# Editing a minibinder against a TRAM domain

A leucine on a β-strand sits at the heart of this binding site, with a valine, a second leucine and several charged residues around it. The target is the TRAM domain of tRNA-2-methylthio-N(6)-dimethylallyladenosine synthase from Helicobacter pylori.

Target sequence: KLEVGKTHVVLVENRREMDNQIVGFEGRSDTGKFIEVTCKEKRNPGELVKVEIISHSKGRLIAAIKG

Starting minibinder, 93 residues: PESPAERRARNRLAREAVRLAFRHNIASPAHRQRVAERIRREVRGLSGRAIREITRQLREFRRRMREAGLIKSESSRANRVVERLLRILREAQ

Backbone model:
Amino acid sequence: KLEVGKTHVVLVENRREMDNQIVGFEGRSDTGKFIEVTCKEKRNPGELVKVEIISHSKGRLIAAIKG
Amino acid sequence: PESPAERRARNRLAREAVRLAFRHNIASPAHRQRVAERIRREVRGLSGRAIREITRQLREFRRRMREAGLIKSESSRANRVVERLLRILREAQ
């Protein structure tokens, strides 16, 4: 179980789009953890993005881009 | 010029190579071997230009891993995985 506030590097695997909602992405950390990221920035598969975990639900880690 | 099919194939292989290097610690030796052999087989159907582009992308990805602190030395497993894949790509040309 990862603690809220920890930093991970995510390899972007998929973009997440919703017609009327915030665009984000999802991918896995270098340790294999699946992480969903909500952001308005367009990120392409294959990019490395530093993120901070902001919540945890049902085995899924939710994060925000950490600049 | 590169066909759309060839572009898709090289992008897929580059992503597979990058993914293997990135998650090297959770991939079993057998899994790493299977992925490496698949890449060896599949690059045979690509042009030299496509193979060079995969090589460029893999080297760029290694640089980004170093910048992010995920590769600390030349002896690290991530770097050894990348070097093996680069040899495969070089031999295919």
């Amino acid at each position: 179980k990862l603690e809220v506030g920890k930093t991970h590097v995510v390899l972007v695997e998929n973009r997440r789009e919703m017609d009327n909602q915030i665009v984000g992405f999802e991918g896995r950390s270098d340790t294999g953890k699946f992480i969903e990221v909500t952001c308005k920035e367009k990120r392409n598969p294959g990019e490395l993005v530093k993120v901070e975990i902001i919540s945890h639900s049902k085995g899924r880690l939710i994060a925000a881009i950490k600049g | 010029p590169e066909s759309p099919a060839e572009r898709r194939a090289r992008n897929r292989l580059a992503r597979e190579a990058v993914r293997l290097a990135f998650r090297h610690n959770i991939a079993s030796p057998a899994h790493r071997q299977r992925v490496a052999e698949r890449i060896r087989r599949e690059v045979r159907g690509l042009s030299g230009r496509a193979i060079r582009e995969i090589t460029r992308q893999l080297r760029e990805f290694r640089r980004r891993m170093r910048e992010a602190g995920l590769i600390k030395s030349e002896s690290s497993r991530a770097n050894r995985v990348v070097e093996r894949l680069l040899r495969i790509l070089r031999e295919a040309q």

The binder faces target Leu11 and its neighbors with helix 1, helix 3 and a loop. Each design makes one edit to the reference, meaning the best design so far, and is compared with it. Every structure and binding effect here comes from computation, not measurement.

## Design 1: M65E

Binder Met65, on helix 3, grazes target Leu48 and becomes glutamate. True or false: M65E would favor binding.

Prediction: False; it would strongly disfavor binding.

The variant cannot be placed reliably on the target. A carboxylate is probably costly beside a nonpolar patch, though losing methionine could also disturb the binder's own packing. The starting design remains the reference.

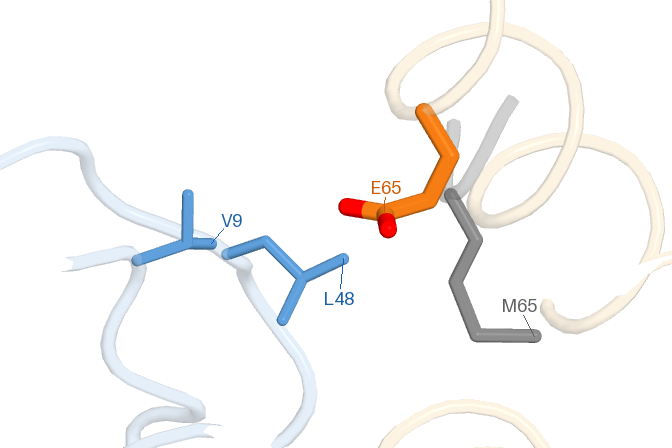
M65E, with the old side chain in gray, the new one in orange, and target Val9 and Leu48 in blue. In every panel, a dashed line is a polar contact in that particular model; the description keeps to bonds found in a majority of the models.

## Design 2: F22Y

Binder Phe22, on helix 1, nestles among target Val9, Leu11, Ser29, Asp30 and Leu48. Tyrosine adds a hydroxyl. Would dropping F22Y mean missing a better binder?

Prediction: No, drop it; binding is expected to decline.

No dependable binding arrangement emerges. Such a closely surrounded ring may have no room for a hydroxyl, or no hydrogen-bond partner for it.

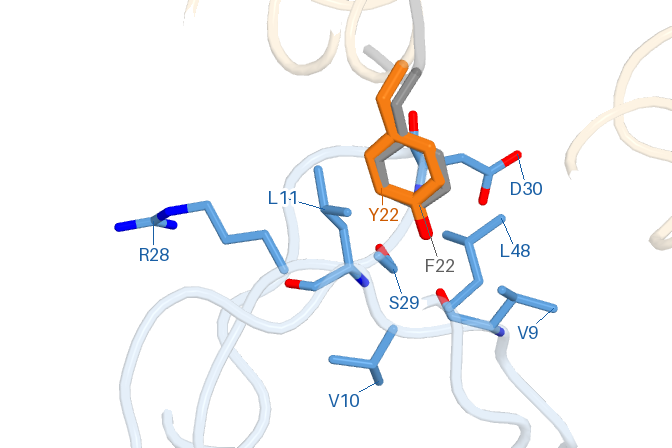
F22Y among target Val9, Leu11, Ser29, Asp30 and Leu48.

## Design 3: N11E

Binder Asn11, on helix 1, has no lasting contact with the target and becomes glutamate. Is N11E predicted to improve on the reference?

Prediction: No, the two are roughly equal.

Glutamate also stays clear of the target, so its charge presumably matters little.

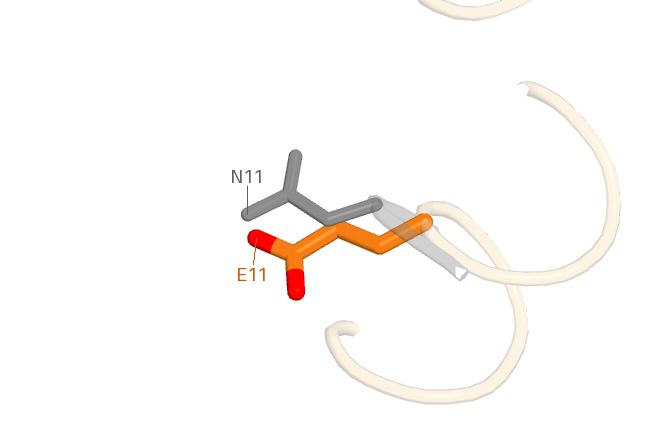
N11E, with no target residue near enough to draw.

## Design 4: F61R

Binder Phe61, on helix 3, rests against target Leu11 and Leu48 and becomes arginine. Is F61R likely to reinforce the interaction?

Prediction: No, it is likely to undermine it severely.

The binder's position becomes uncertain. The probable cause is that a ring covering two leucines gives way to a charged group that prefers water.

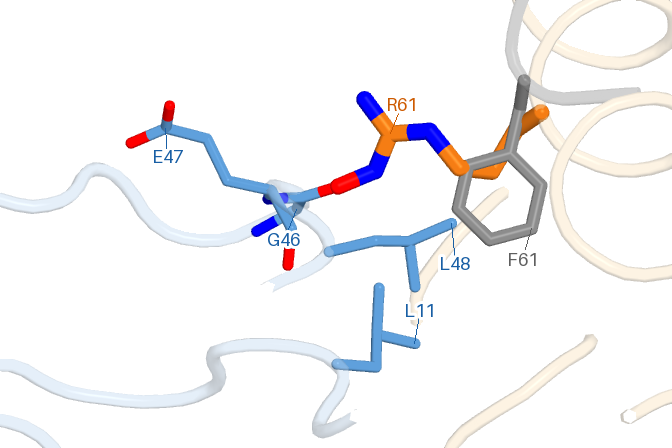
F61R beside target Leu11, Gly46, Glu47 and Leu48.

## Design 5: R64H

Binder Arg64, on helix 3, only brushes target Leu48 and becomes histidine. True or false: R64H would favor binding.

Prediction: False; binding would be essentially unaffected.

Histidine keeps the same faint contact, suggesting that arginine's length and charge are dispensable here.

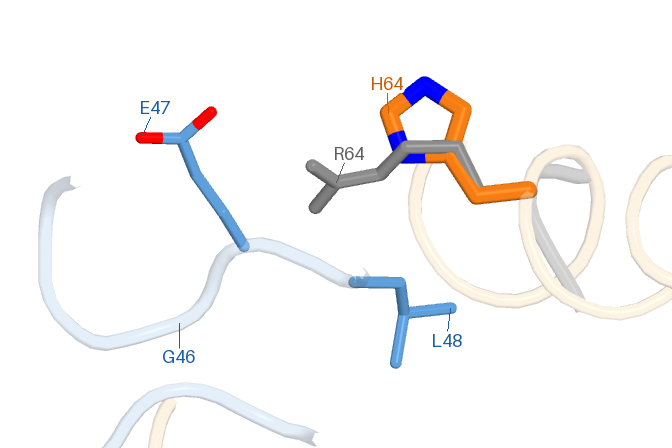
R64H near target Gly46, Glu47 and Leu48.

## Design 6: R64W

The same binder arginine, at the fringe of target Leu48, now becomes tryptophan. Would leaving out R64W mean missing a better binder?

Prediction: No, leave it out; computed binding declines.

The modelled complex is too uncertain to show new contacts. Since histidine is tolerated, the larger bulk of tryptophan may be the trouble.

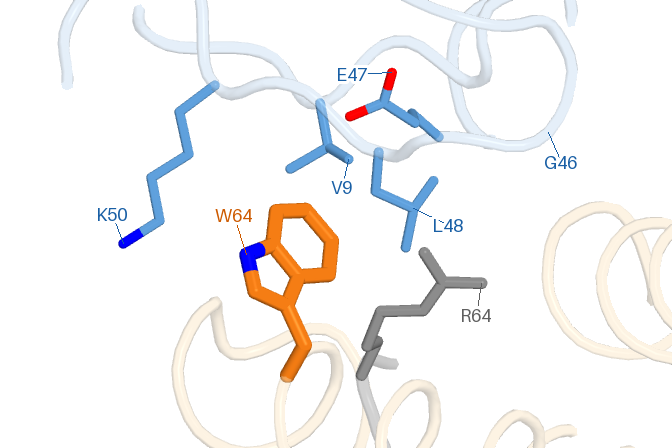
R64W with target Val9, Gly46, Glu47, Leu48 and Lys50.

## Design 7: F61Y

Binder Phe61, lying over target Leu11 and Leu48, gains a hydroxyl. Is F61Y predicted to be an improvement?

Prediction: No, a step backward.

No trustworthy placement results. Tyrosine and arginine both bring polar groups toward the leucines, and the retained ring may explain why tyrosine costs less.

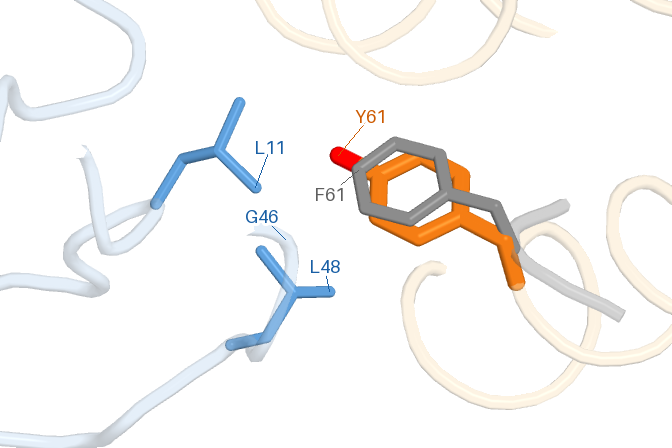
F61Y beside target Leu11, Gly46 and Leu48.

## Design 8: I26V

Binder Ile26, on helix 1, leans on Thr31 in a target loop. Valine is one carbon smaller. Is I26V likely to strengthen the interaction?

Prediction: No, it likely leaves it as is.

Valine still reaches target Thr31, so the extra carbon appears to add little.

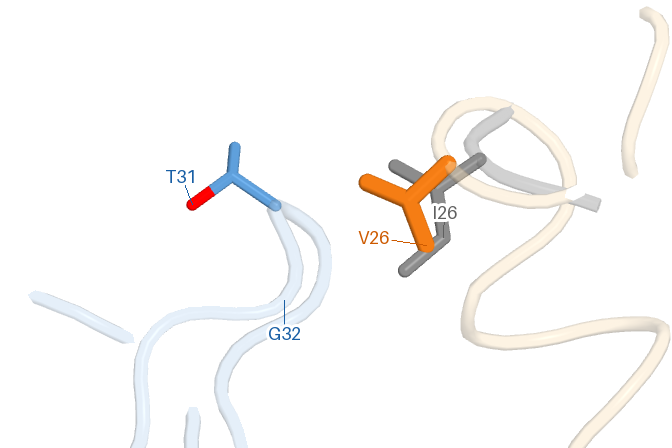
I26V next to target Thr31 and Gly32.

## Design 9: R23G

Binder Arg23, on helix 1, forms a salt bridge with target Glu13 while lying against the like-charged target Arg28. Glycine removes the side chain. True or false: R23G would favor binding.

Prediction: False; it would disfavor binding heavily.

The variant has no well-defined bound position. Losing the salt bridge is one plausible cost, and glycine's tendency to loosen helices is another.

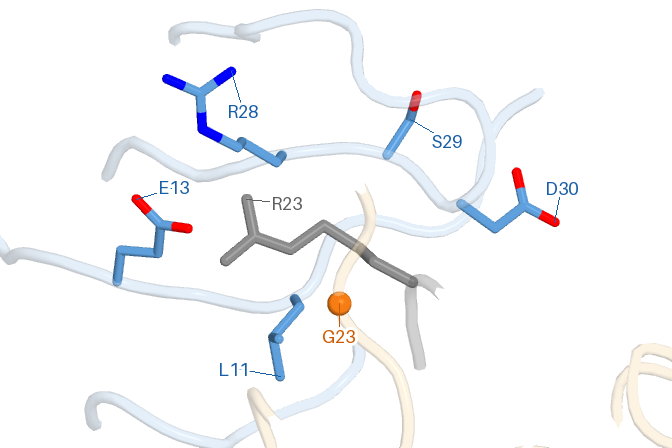
R23G with target Leu11, Glu13, Arg28, Ser29 and Asp30.

## Design 10: R19K

Binder Arg19, on helix 1, lightly touches target Leu11 and Glu13 and becomes lysine. Would skipping R19K mean missing a better binder?

Prediction: No, it is expected to bind about the same.

Lysine keeps the charge and a glancing contact with target Leu11. The lost touch on target Glu13 seems unimportant.

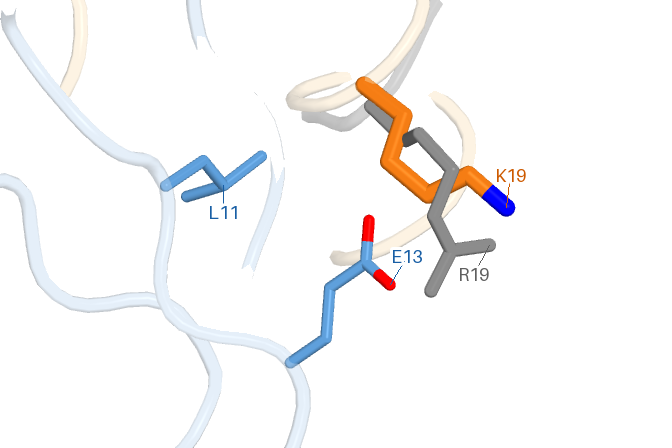
R19K near target Leu11 and Glu13.

## Design 11: K72P

Binder Lys72, in a loop, makes no consistent target contact and becomes proline. Is K72P predicted to improve on the reference?

Prediction: No, it comes out about level.

Proline does not engage the target either, and the loop apparently accepts its rigidity. The reference is still the starting design.

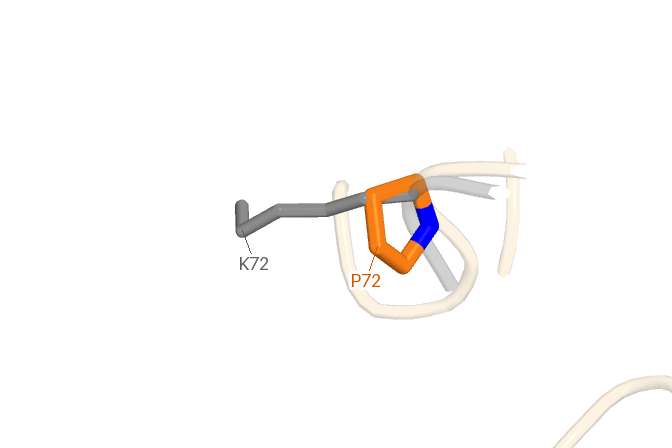
K72P, with no target residue within drawing range.

## Design 12: R15F

Binder Arg15, on helix 1, skims target Glu13 and Pro45 and becomes phenylalanine. Is R15F likely to reinforce the interaction?

Prediction: Yes, likely by a large margin.

The ring settles against target Leu11, Glu13, Pro45 and Gly46, probably extending the buried nonpolar surface where arginine made only loose contact. Elsewhere, binder Arg23 stops pressing against target Arg28. R15F is carried forward as the reference.

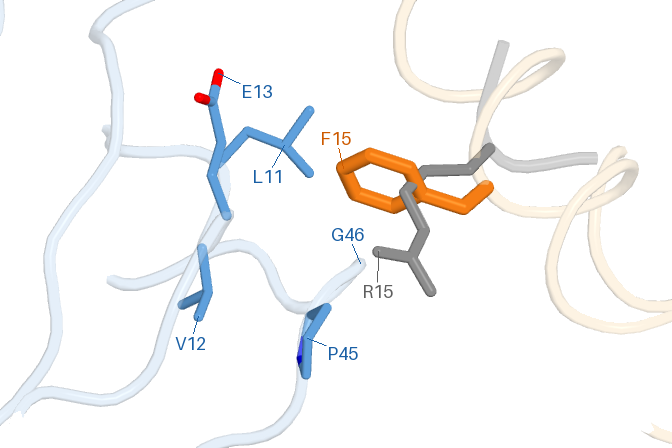
R15F among target Leu11, Val12, Glu13, Pro45 and Gly46.

## Design 13: R23Q on R15F

Binder Arg23 still pairs with target Glu13 and lies near target Arg28. Glutamine removes its charge. True or false: R23Q would favor binding relative to this reference.

Prediction: False; it would sharply disfavor binding.

The variant finds no convincing fit. As with glycine, the loss of the salt bridge is a likely reason, and arginine stays in the reference.

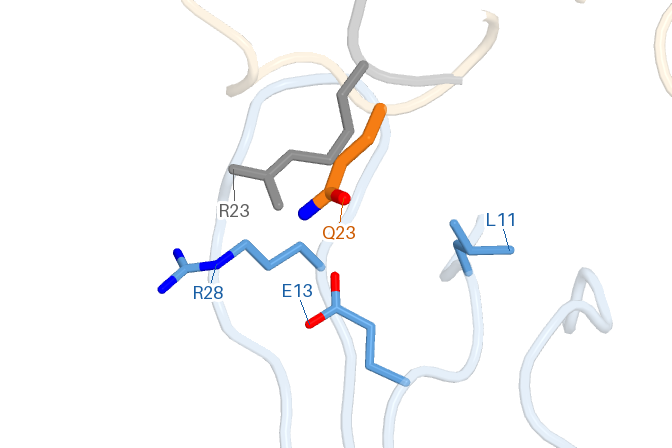
R23Q laid onto the earlier design's pose, with target Leu11, Glu13 and Arg28.

## Design 14: V18K

Binder Val18, on helix 1, meets target Leu11 in the starting design but has no stable contact in this reference. It becomes lysine. Would dropping V18K mean missing a better binder?

Prediction: Yes, keep it; it is computed to bind better.

Lysine just reaches target Gly46, a contact too light to explain the gain. R15F/V18K becomes the reference.

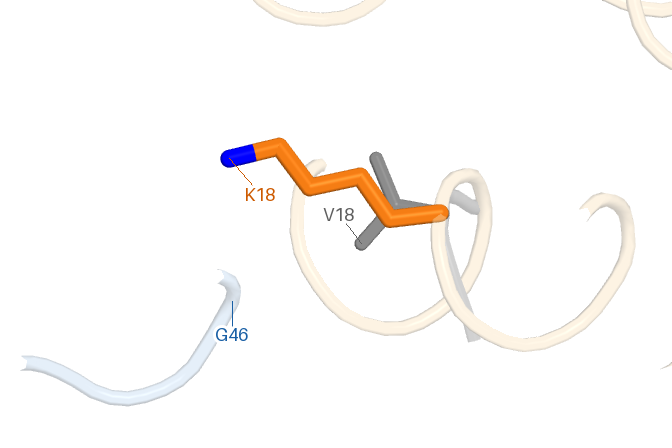
V18K near target Gly46.

## Design 15: K18L

Binder Lys18, in faint contact with target Gly46, becomes leucine. Is K18L predicted to be an improvement?

Prediction: No, a large step backward.

Leucine presses onto target Leu11, and the binder shifts on the target. The new nonpolar contact may come at the expense of the overall fit. Lysine stays.

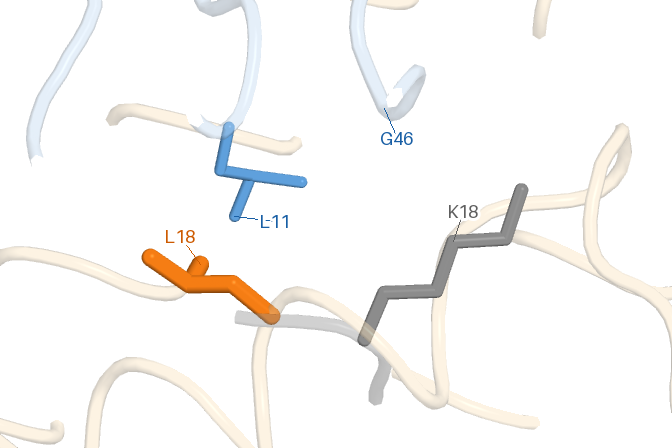
K18L with target Leu11 and Gly46.

## Design 16: A14V

Binder Ala14, on helix 1, has no regular partner on the target and becomes the larger valine. Is A14V likely to strengthen the interaction?

Prediction: No, it is likely to stay much the same.

Valine gains no partner, so its added bulk presumably falls outside the interface.

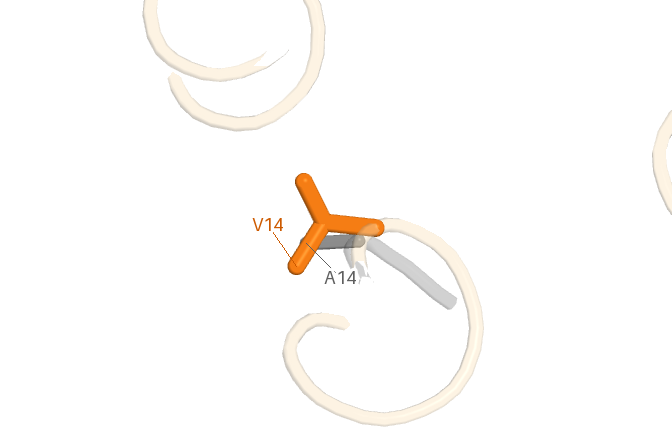
A14V, with no target residue close enough to show.

## Design 17: R23Q on R15F/V18K

In this reference, binder Arg23 remains near target Arg28 but lacks the salt bridge to target Glu13. It again becomes glutamine. True or false: R23Q would favor binding here.

Prediction: True; modelled binding improves.

Glutamine hydrogen-bonds to the backbone of target Ser29 and rests against target Asp30. With the bridge already gone, removing the charge probably relieves repulsion at little cost, which would explain the contrast with Design 13. R15F/V18K/R23Q becomes the reference.

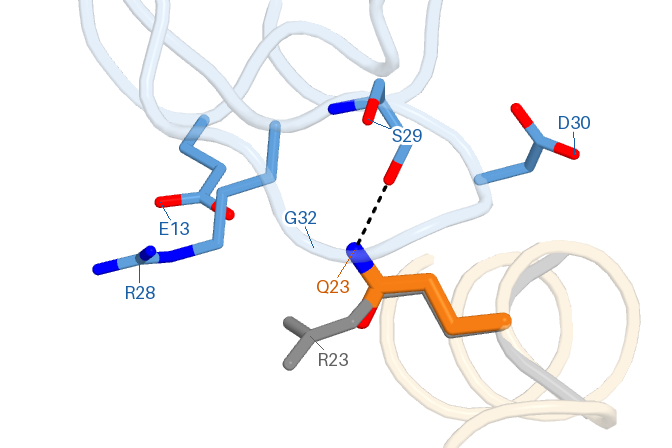
R23Q among target Glu13, Arg28, Ser29, Asp30 and Gly32.

## Design 18: F22I

Binder Phe22 still spans target Val9, Leu11, Ser29, Asp30 and Leu48, and becomes isoleucine. Would setting F22I aside mean missing a better binder?

Prediction: No, set it aside; expected binding weakens.

Isoleucine holds only target Leu11 and Asp30. Binder Ala68 now meets target Val9, and target Asp30 gains binder Leu70 but loses its packing with binder Gln23. These adjustments apparently cannot replace the ring's broad coverage.

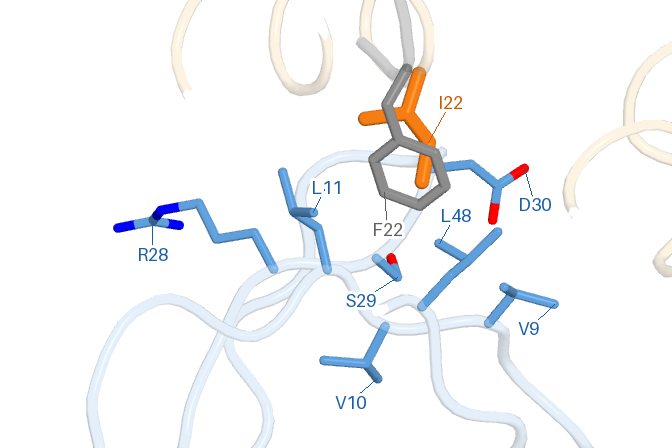
F22I among target Val9, Leu11, Ser29, Asp30 and Leu48.

## Design 19: F22V

Binder Phe22, with those same contacts around target Leu11, now becomes valine. Is F22V predicted to improve on the reference?

Prediction: No, it is a step down.

The binder moves, valine lands against target Gly46, and binder Gln23 no longer rests on target Asp30. Valine is probably too small to hold the ring's place.

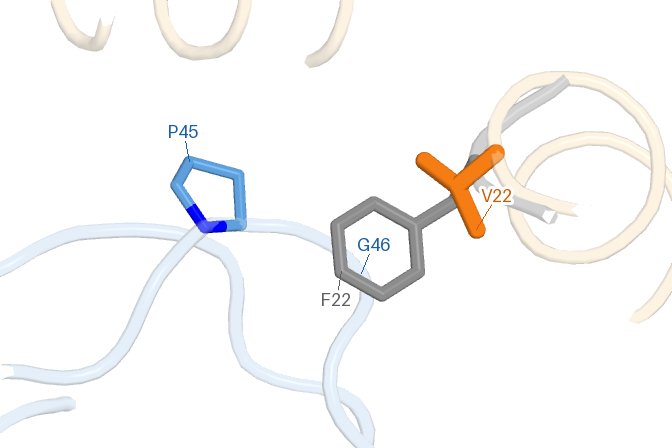
F22V with the old binder laid onto the new pose, near target Pro45 and Gly46.

## What this target wants from a binder

The best design overall is R15F/V18K/R23Q. It is predicted to bind far better than the start, and its interface is modelled with confidence.

Final sequence: PESPAERRARNRLAFEAKRLAFQHNIASPAHRQRVAERIRREVRGLSGRAIREITRQLREFRRRMREAGLIKSESSRANRVVERLLRILREAQ

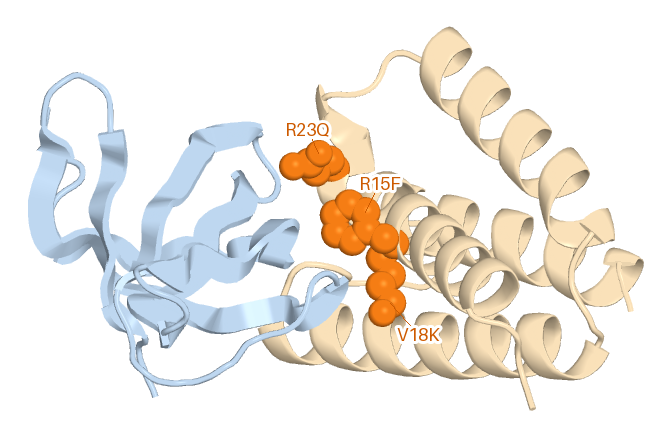
The final complex, with the target in pale blue, the binder in pale orange and the side chains changed by R15F/V18K/R23Q as orange spheres.

The predictions favor phenylalanines at binder positions 15, 22 and 61, gathered around target Leu11. Toward the rim, binder Leu70 covers target Val9, and binder Ile26 meets target Thr31, where valine serves about as well. Binder Arg19 lies against target Leu11 and binder Arg64 hydrogen-bonds to the backbone of target Leu48, though lysine and histidine, respectively, are tolerated in the starting design.

At binder position 18, beside target Gly46, the predictions prefer lysine to valine or leucine. Position 23 depends on context: arginine is favored while it bridges to target Glu13, and glutamine, bonding to the target backbone, once that bridge is gone.

On the binder, the predictions argue against hydroxyls on the rings at 22 and 61, smaller branched side chains at 22, arginine at 61, glutamate at 65, tryptophan at 64 and glycine at 23. They favor a nonpolar, aromatic center edged by polar side chains suited to their neighbors.